# Side-chain replacements in an antibody Fv directed at a bacterial antitoxin

The surface of the bacterial antitoxin covered by this antibody Fv combined loops bearing basic and nonpolar side chains with helices bearing several acidic ones. Every structure and binding outcome described here was predicted computationally, and none was measured.

Target sequence: MMDWREHIHSNPDILGGKPVVKGTRISVELILEYFADGCSMQDVLEAYPHITEAQVRAALAFAHDMVAEERTIAERRAA

Starting Fv: VH: QVQLQESGPGLVKPSQTLSLTCSFSGFLFDNKFQAIGWIRQPSGKGLEWLAYIYADDDTEYNPSLKSRLTISKDTSKNQVSLKITSVTAADTAVYFCARADSDVIAYWGQGTLVTVSS VL: DIQMTQSTSSLSASVGDRVTITCRASQRIVFDAAWYQQKPGKAVKLLIYYADELESGVPSRFSGSGSGTDYTLTISSLQQEDFATYFCQQSRSKPPTFGQGTKLEIK

Backbone model:
Amino acid sequence: MMDWREHIHSNPDILGGKPVVKGTRISVELILEYFADGCSMQDVLEAYPHITEAQVRAALAFAHDMVAEERTIAERRAA
Amino acid sequence: QVQLQESGPGLVKPSQTLSLTCSFSGFLFDNKFQAIGWIRQPSGKGLEWLAYIYADDDTEYNPSLKSRLTISKDTSKNQVSLKITSVTAADTAVYFCARADSDVIAYWGQGTLVTVSS
Amino acid sequence: DIQMTQSTSSLSASVGDRVTITCRASQRIVFDAAWYQQKPGKAVKLLIYYADELESGVPSRFSGSGSGTDYTLTISSLQQEDFATYFCQQSRSKPPTFGQGTKLEIK
Repeated sequence: MMDWREHIHSNPDILGGKPVVKGTRISVELILEYFADGCSMQDVLEAYPHITEAQVRAALAFAHDMVAEERTIAERRAA
Repeated sequence: QVQLQESGPGLVKPSQTLSLTCSFSGFLFDNKFQAIGWIRQPSGKGLEWLAYIYADDDTEYNPSLKSRLTISKDTSKNQVSLKITSVTAADTAVYFCARADSDVIAYWGQGTLVTVSS
Repeated sequence: DIQMTQSTSSLSASVGDRVTITCRASQRIVFDAAWYQQKPGKAVKLLIYYADELESGVPSRFSGSGSGTDYTLTISSLQQEDFATYFCQQSRSKPPTFGQGTKLEIK
């Protein structure tokens, strides 16, 4: 699994603390919106040409971990 | 404070080379996701992107003008320069220096007018 | 190249009005639309980027929306200082391209 911590940061001064690719304003949310809209990895890399595939995959790994954490919390409440 | 200031010749004769300089301050130009570049606006018309240069020396040019454009930087002087060869009256415009952060053009200079006239 | 079209070149409104300015891309751009304000003799000012993100220091009466090909800038309550020309811009594909502008005139 890609270690997203090398690539994904939060800073309160950037987009109110949204997770972004380090050194950019490109949020994990924006990347997810691209894929949800039917775009490919190549489409994302063309839109943001200095972003690497590793950084895009790090955004996906971050999102995976957030969803997995939320599911665990919901399971604890139901029990 | 991020600041960008354009400097140019004001008047250029047709067929000559137009040289523009952008002096910048208030940031280090060392983030590979940042570009400094040029956008122009002919009188009463829309904005036209010309070129970017990135902190890692990567360059991008408007394909319709690429054969006439050269963008360069001098990091020791905090300057980015644009040259446009073989100018015509169609190159008369206000020229803006700008900084793009991940293609978001958040910082603009006030612009400098260049007139191409005999 | 992707063309950005602002079908309205000039718009008149009064202080306090809700104003909407529209922009259409010639082909699909996902969320890489930005809106700029230009006043004569002033540096161009970024208002909105990634379709709906408000730039720091821009008043909250400005908002953006849209995806695909249709994008809007909304000013919820027009102020005297909002007299300006407004441009949309796409950054989905190089070259980045701008709309022709909509001049907002305050009555």

Binder residues are labelled VH or VL and numbered sequentially along each chain, not by an antibody scheme. Residues without a chain label belong to the target. Each mutant was built on and compared with the reference, the best design up to that point, which was initially the starting Fv.

## 1. VH N31D

VH N31D, in CDR-H1, was predicted to be deleterious and was not kept. VH Asn31 had formed a hydrogen bond to the backbone of Gly23 in a target loop. Aspartate is similar in size but lacks the amide hydrogen-bond donor, which may explain the cost. The mutant could not be placed reliably on the target, so its contacts were unknown.

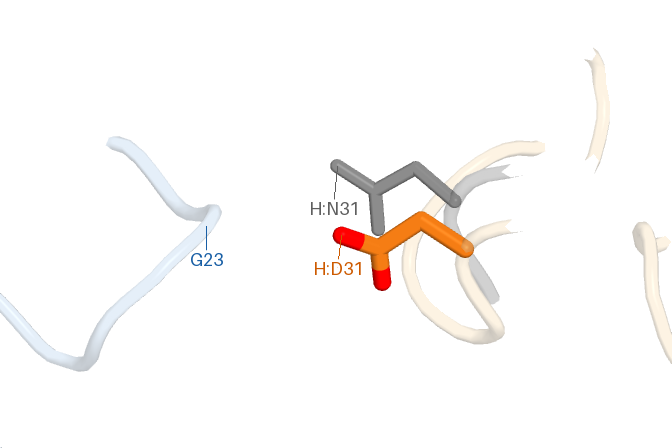
VH N31D is shown near Gly23, with the old side chain in gray, the new one in orange and the target residue in blue. Dashes in these pictures mark polar contacts in a single prediction; the text goes by what most predictions agree on, which may be fewer bonds.

## 2. VL E55N/R92K

The double replacement VL E55N/R92K was expected to reduce affinity sharply, and the reference stood. VL Glu55 (CDR-L2) had formed a salt bridge with Arg25, while VL Arg92 (CDR-L3) had lain against Tyr34 and paired with Asp43. Asparagine removes the first charge, and lysine keeps the second but lacks arginine's flat guanidinium group. No dependable complex emerged, and either change could have been responsible.

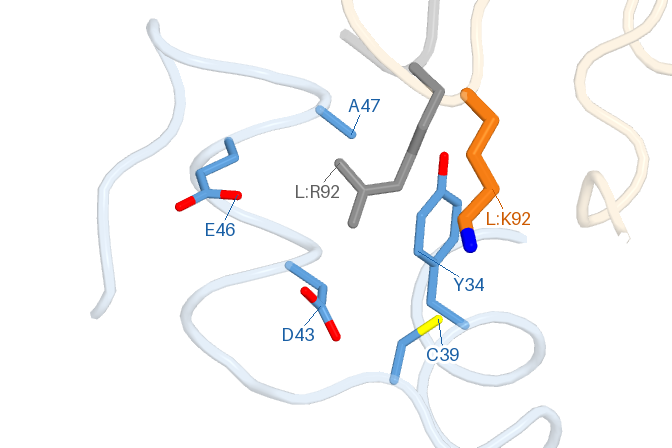
VL R92K is shown with target residues including Tyr34 and Asp43.

## 3. VH A106D

VH A106D, in CDR-H3, was predicted to be beneficial and became the reference. Alanine had only grazed Arg25, whereas aspartate formed a salt bridge with it. The surroundings also shifted: VH Ser102 gained a hydrogen bond to the Arg25 backbone, VH Asp101 lost its salt bridge to that residue, and the positive charge of VH Arg99 now lay close to it. The new bonds apparently outweighed both the loss and any repulsion.

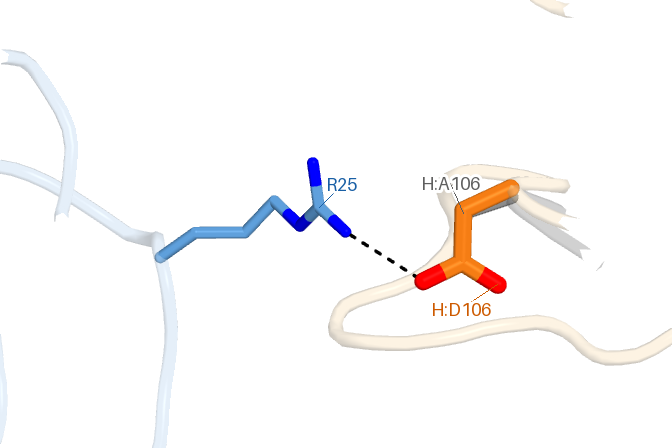
VH A106D is shown beside Arg25 of the target.

## 4. VH D56K

By the model, the CDR-H2 charge reversal VH D56K made the Fv less likely to bind, and aspartate was retained. VH Asp56 had been hydrogen-bonded to His50, but lysine found no stable partner. VH Asp58 picked up a hydrogen bond to His50, evidently without making up the difference. A carboxylate probably suited this histidine better than a long, positive side chain.

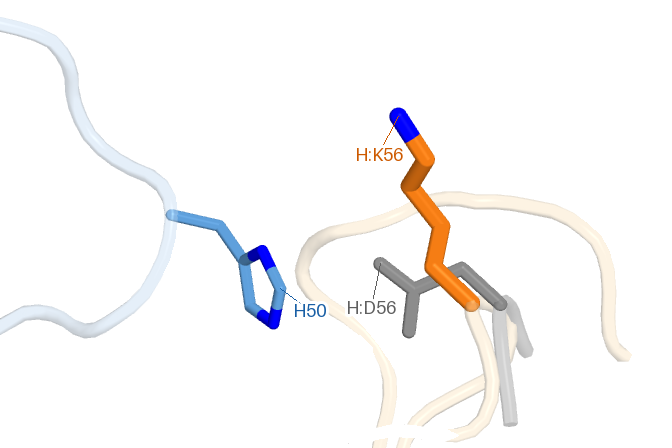
VH D56K is shown beside His50 of the target.

## 5. VH S102A

VH S102A, in CDR-H3, was expected to hurt binding and was set aside. Serine had rested against Arg25 and Ile26 and formed a hydrogen bond to the Arg25 backbone. Alanine kept only the Ile26 contact. Because the two side chains differ by just a hydroxyl, that group appeared to help hold the target loop.

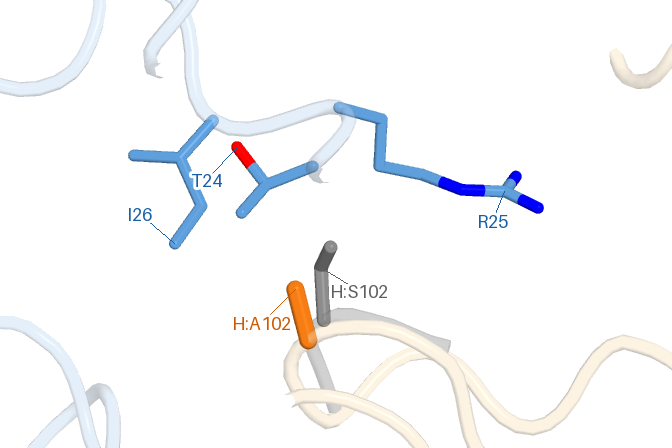
VH S102A is shown with Thr24, Arg25 and Ile26.

## 6. VL E53M

Lower affinity was expected from VL E53M in CDR-L2, so the reference was unchanged. Glutamate had served two purposes, lying against Leu15 and forming a salt bridge with Lys18. Methionine made only glancing contact with either, giving up the charge pair without gaining nonpolar packing in return.

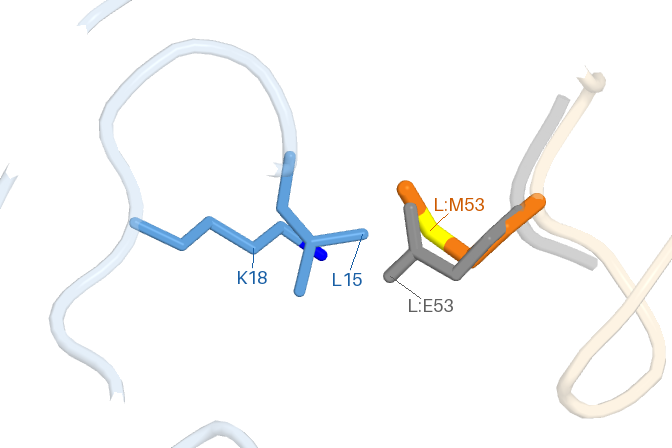
VL E53M is shown with Leu15 and Lys18.

## 7. VL Y50L/R92G

VL Y50L/R92G was predicted to be strongly deleterious and was discarded. In the reference, VL Tyr50 (CDR-L2) lay against Arg25 and Leu30, and VL Arg92 against Tyr34. Leucine lacks a broad aromatic face and glycine has no side chain, so packing was plausibly lost at both sites. The modelled complex was too uncertain to confirm this or to separate the two effects.

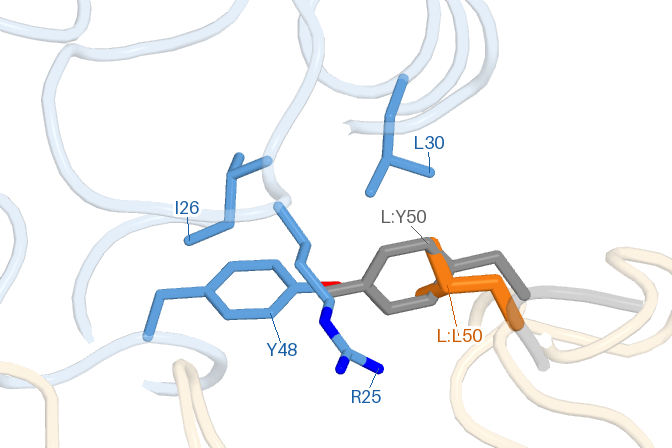
VL Y50L is shown with Arg25, Ile26, Leu30 and Tyr48.

## 8. VL V30S

The CDR-L1 replacement VL V30S was predicted to be neutral, and valine stayed in the reference. Valine had contacted Glu33 and Tyr34 on a target helix. Serine kept the Tyr34 contact and formed a hydrogen bond to Asp37, while VH Asp58 gained one to His50. The polar gains seemed roughly to balance the lost packing against Glu33.

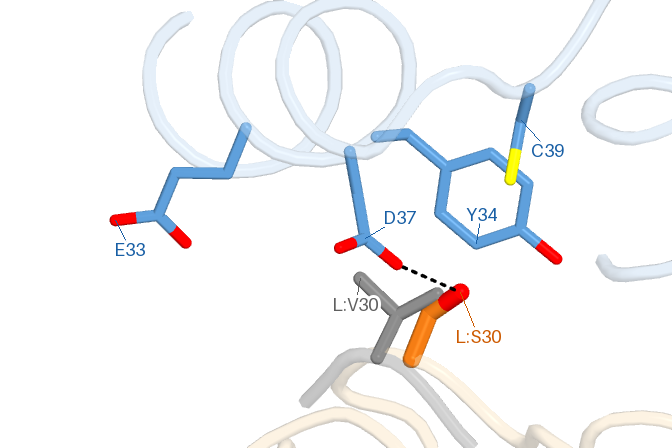
VL V30S is shown with Glu33, Tyr34, Asp37 and Cys39.

## 9. VH Y54Q

VH Y54Q, in CDR-H2, was expected to reduce affinity and was not adopted. Glutamine exchanged the tyrosine's packing against His50 for a hydrogen bond, and His50 also lost its packing with VH Lys32 and its hydrogen bond with VH Asp56. Further away, CDR-L1 gained contacts with Tyr34, Asp37 and Cys39, although VL Asp32 no longer lay against Tyr34. The aromatic ring may have helped to seat His50 among its other partners.

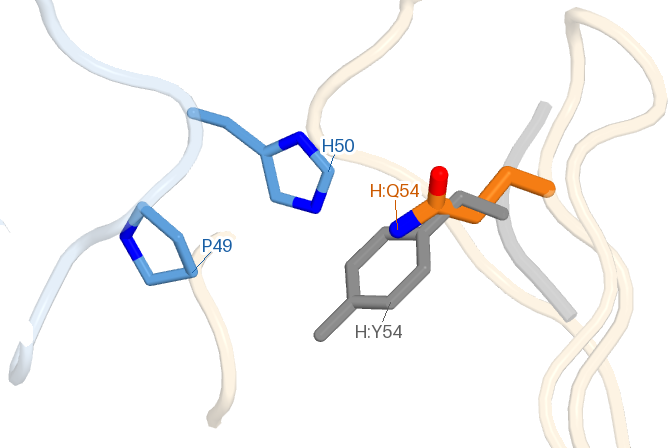
VH Y54Q is shown with Pro49 and His50.

## 10. VH K32I/E60F

With VH K32I/E60F, the Fv was more likely to bind, by the model, and both replacements were carried forward. VH Ile32 (CDR-H1) preserved the lysine's packing and main-chain hydrogen bond with His50. VH Phe60 (CDR-H2) settled against Pro49, which glutamate had scarcely reached. In addition, VH Tyr54 contacted Pro49, VH Asp58 formed a hydrogen bond to His50, and VH Asp101 regained its salt bridge with Arg25. Aromatic rings pack well against proline, which offers a plausible explanation, but neither replacement was examined alone.

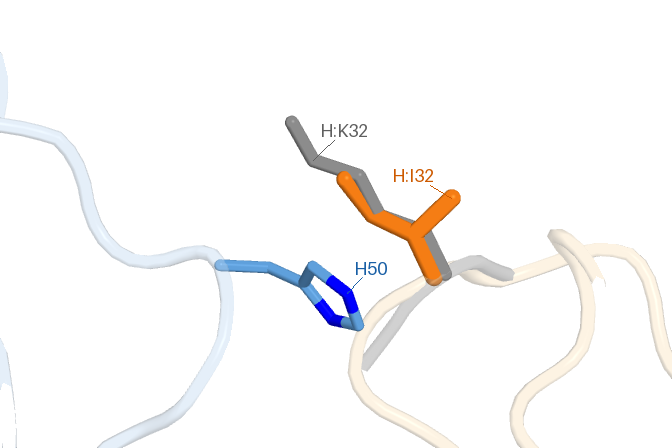
VH K32I is shown beside His50 of the target.

## 11. VH F33L/S102Y

VH F33L/S102Y was expected to hurt binding severely and was rejected. VH Phe33 (CDR-H1) had spanned two target loops, touching Thr24, His50 and Ile51, while VH Ser102 had bonded to the Arg25 backbone. The mutant had no trustworthy placement. Leucine may have underfilled the first site, tyrosine may have crowded the second, or both.

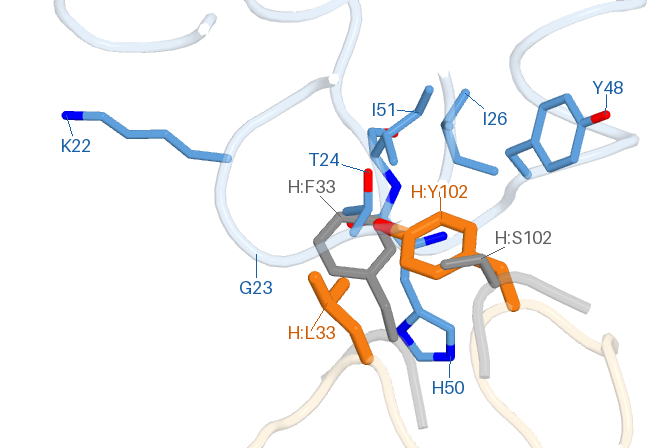
VH F33L and VH S102Y are shown with target residues including Thr24, Ile26, His50 and Ile51.

## 12. VL Y50W/E53M

A large loss of affinity was expected for VL Y50W/E53M, and neither replacement was kept. Tryptophan maintained the tyrosine's contacts with Arg25 and Leu30 and also reached Leu15, but methionine again gave up the Lys18 salt bridge. Arg25 lost both its pairing with VH Asp101 and its packing with framework residue VL Tyr49. VL E53M alone had cost less, although in an earlier reference, which suggested that the bulkier ring added to the penalty by disturbing the surroundings of Arg25.

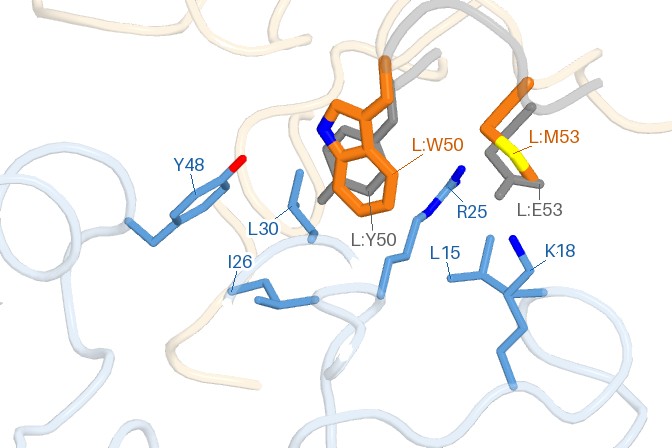
VL Y50W and VL E53M are shown with target residues including Leu15, Lys18, Arg25 and Leu30.

## 13. VH F33A/VL R92T

The mutant VH F33A/VL R92T was far less likely to bind, by the model, and was dropped. Alanine removed the ring that had met Thr24, His50 and Ile51. Threonine, short and uncharged, could not reproduce the salt bridge of VL Arg92 with Asp43 and might not have reached Tyr34. The new contacts could not be established, nor could each replacement's share of the loss.

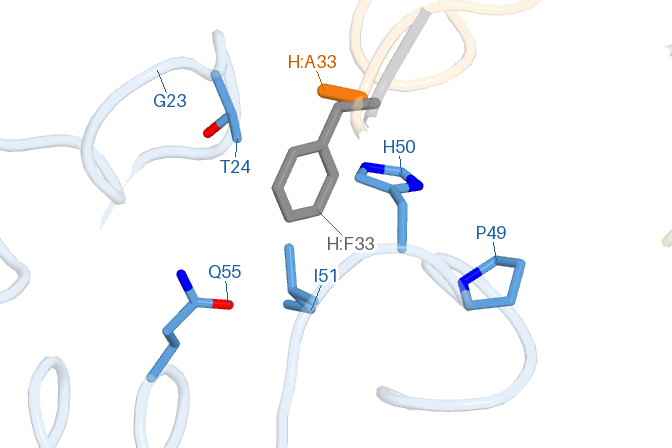
VH F33A is shown with target residues including Thr24, His50 and Ile51.

## 14. VH S102H

On its own, VH S102H was predicted to be highly deleterious, and serine remained. Histidine put a ring where a small hydroxyl had bonded to the Arg25 backbone beside Ile26, and no reliable binding arrangement was found. The penalty exceeded that seen earlier for alanine, consistent with crowding in addition to the loss of the serine's hydrogen bond.

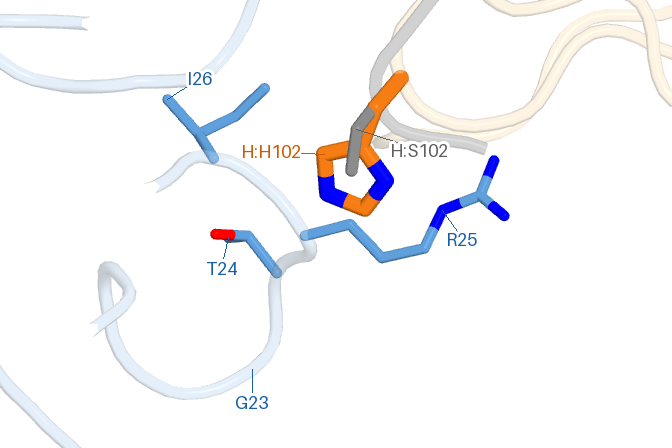
VH S102H is shown with Gly23, Thr24, Arg25 and Ile26.

## 15. VH F33L/F60E

VH F33L/F60E was expected to reduce affinity greatly, leaving the reference in place. The pair removed one aromatic ring from Thr24, His50 and Ile51 and another from Pro49, and the resulting complex was too uncertain to interpret. Earlier references had accommodated VH Glu60, so the leucine was the likelier main cause, although it was not isolated.

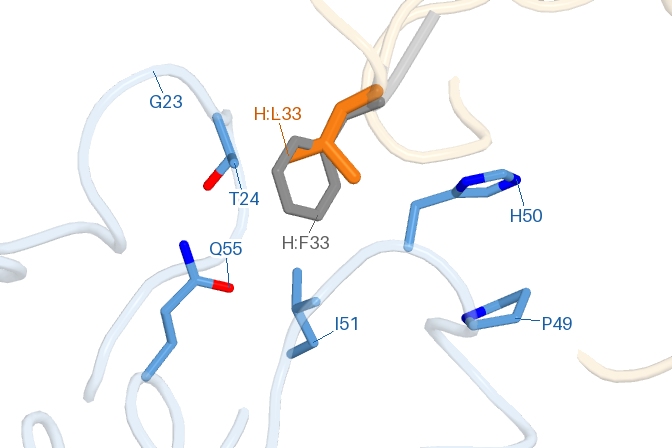
VH F33L is shown with target residues including Thr24, Pro49, His50 and Ile51.

## 16. VL F31K

VL F31K, in CDR-L1, was expected to help binding and entered the reference. Phenylalanine had lain against Leu30 and Glu33 on a target helix, whereas lysine touched only Glu33. The contacts alone did not explain the gain. A positive charge may have complemented this acidic helix, though no salt bridge to the lysine was modelled.

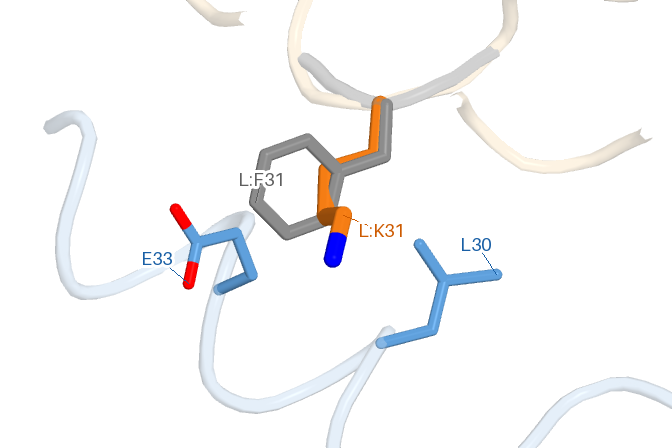
VL F31K is shown with Leu30 and Glu33.

## 17. VH F33M/S102G

The combination VH F33M/S102G was predicted to be deleterious and was not retained. Methionine preserved the phenylalanine's contacts with Thr24, His50 and Ile51, but glycine made no persistent contact where serine had engaged Arg25 and Ile26. Loss of the hydroxyl could account for the result, as with VH S102A, although a cost from methionine could not be excluded.

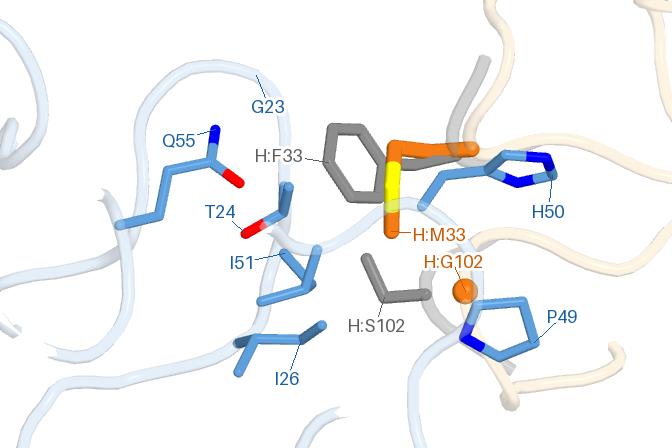
VH F33M and VH S102G are shown with target residues including Thr24, Ile26, His50 and Ile51.

## The best design and the preferences of the target

The best design was mutant 16, which carried VH K32I/E60F/A106D and VL F31K. By the model, it was far more likely to bind than the starting Fv, and its interface was predicted with confidence.

Final Fv: VH: QVQLQESGPGLVKPSQTLSLTCSFSGFLFDNIFQAIGWIRQPSGKGLEWLAYIYADDDTFYNPSLKSRLTISKDTSKNQVSLKITSVTAADTAVYFCARADSDVIDYWGQGTLVTVSS VL: DIQMTQSTSSLSASVGDRVTITCRASQRIVKDAAWYQQKPGKAVKLLIYYADELESGVPSRFSGSGSGTDYTLTISSLQQEDFATYFCQQSRSKPPTFGQGTKLEIK

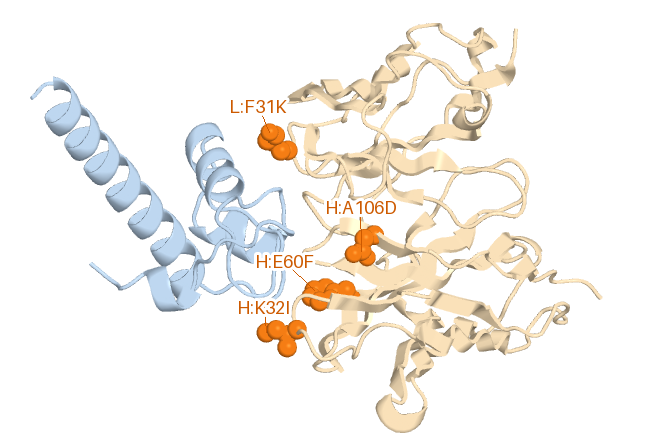
The whole final complex is shown with the target in pale blue, the binder in pale orange and the side chains that differ from the start as orange spheres.

At the target's basic loops, the predictions favored acidic partners: VH Asp106 for Arg25 and VL Glu53 for Lys18. VL Glu55 and the rings of VL Tyr49 and VL Tyr50 also surrounded Arg25, although their individual contributions were not established. Beside the Arg25 backbone, VH position 102 was best served by serine, which is both small and able to form a hydrogen bond. Near Gly23, the amide of VH Asn31 was preferred to an acid.

Around Pro49, His50 and Ile51, the favored arrangement combined aromatic packing from VH Phe33, VH Tyr54 and VH Phe60 with hydrogen bonds from VH Asp56 and VH Asp58. Support for the two phenylalanines came only from paired replacements. The acidic helices were met by basic side chains, with VL Lys31 at Glu33, VL Arg28 at Asp37 and VL Arg92 at Asp43, while VL position 30 accepted either valine or serine.

The predictions argued against enlarging VH Ser102 or removing its hydroxyl, giving up the acids at VH position 56 and VL position 53, and trading the VH Tyr54 ring for a polar amide. Every pair that altered VH Phe33, VL Tyr50 or VL Arg92 also fared worse, so the modelled evidence favored keeping those residues.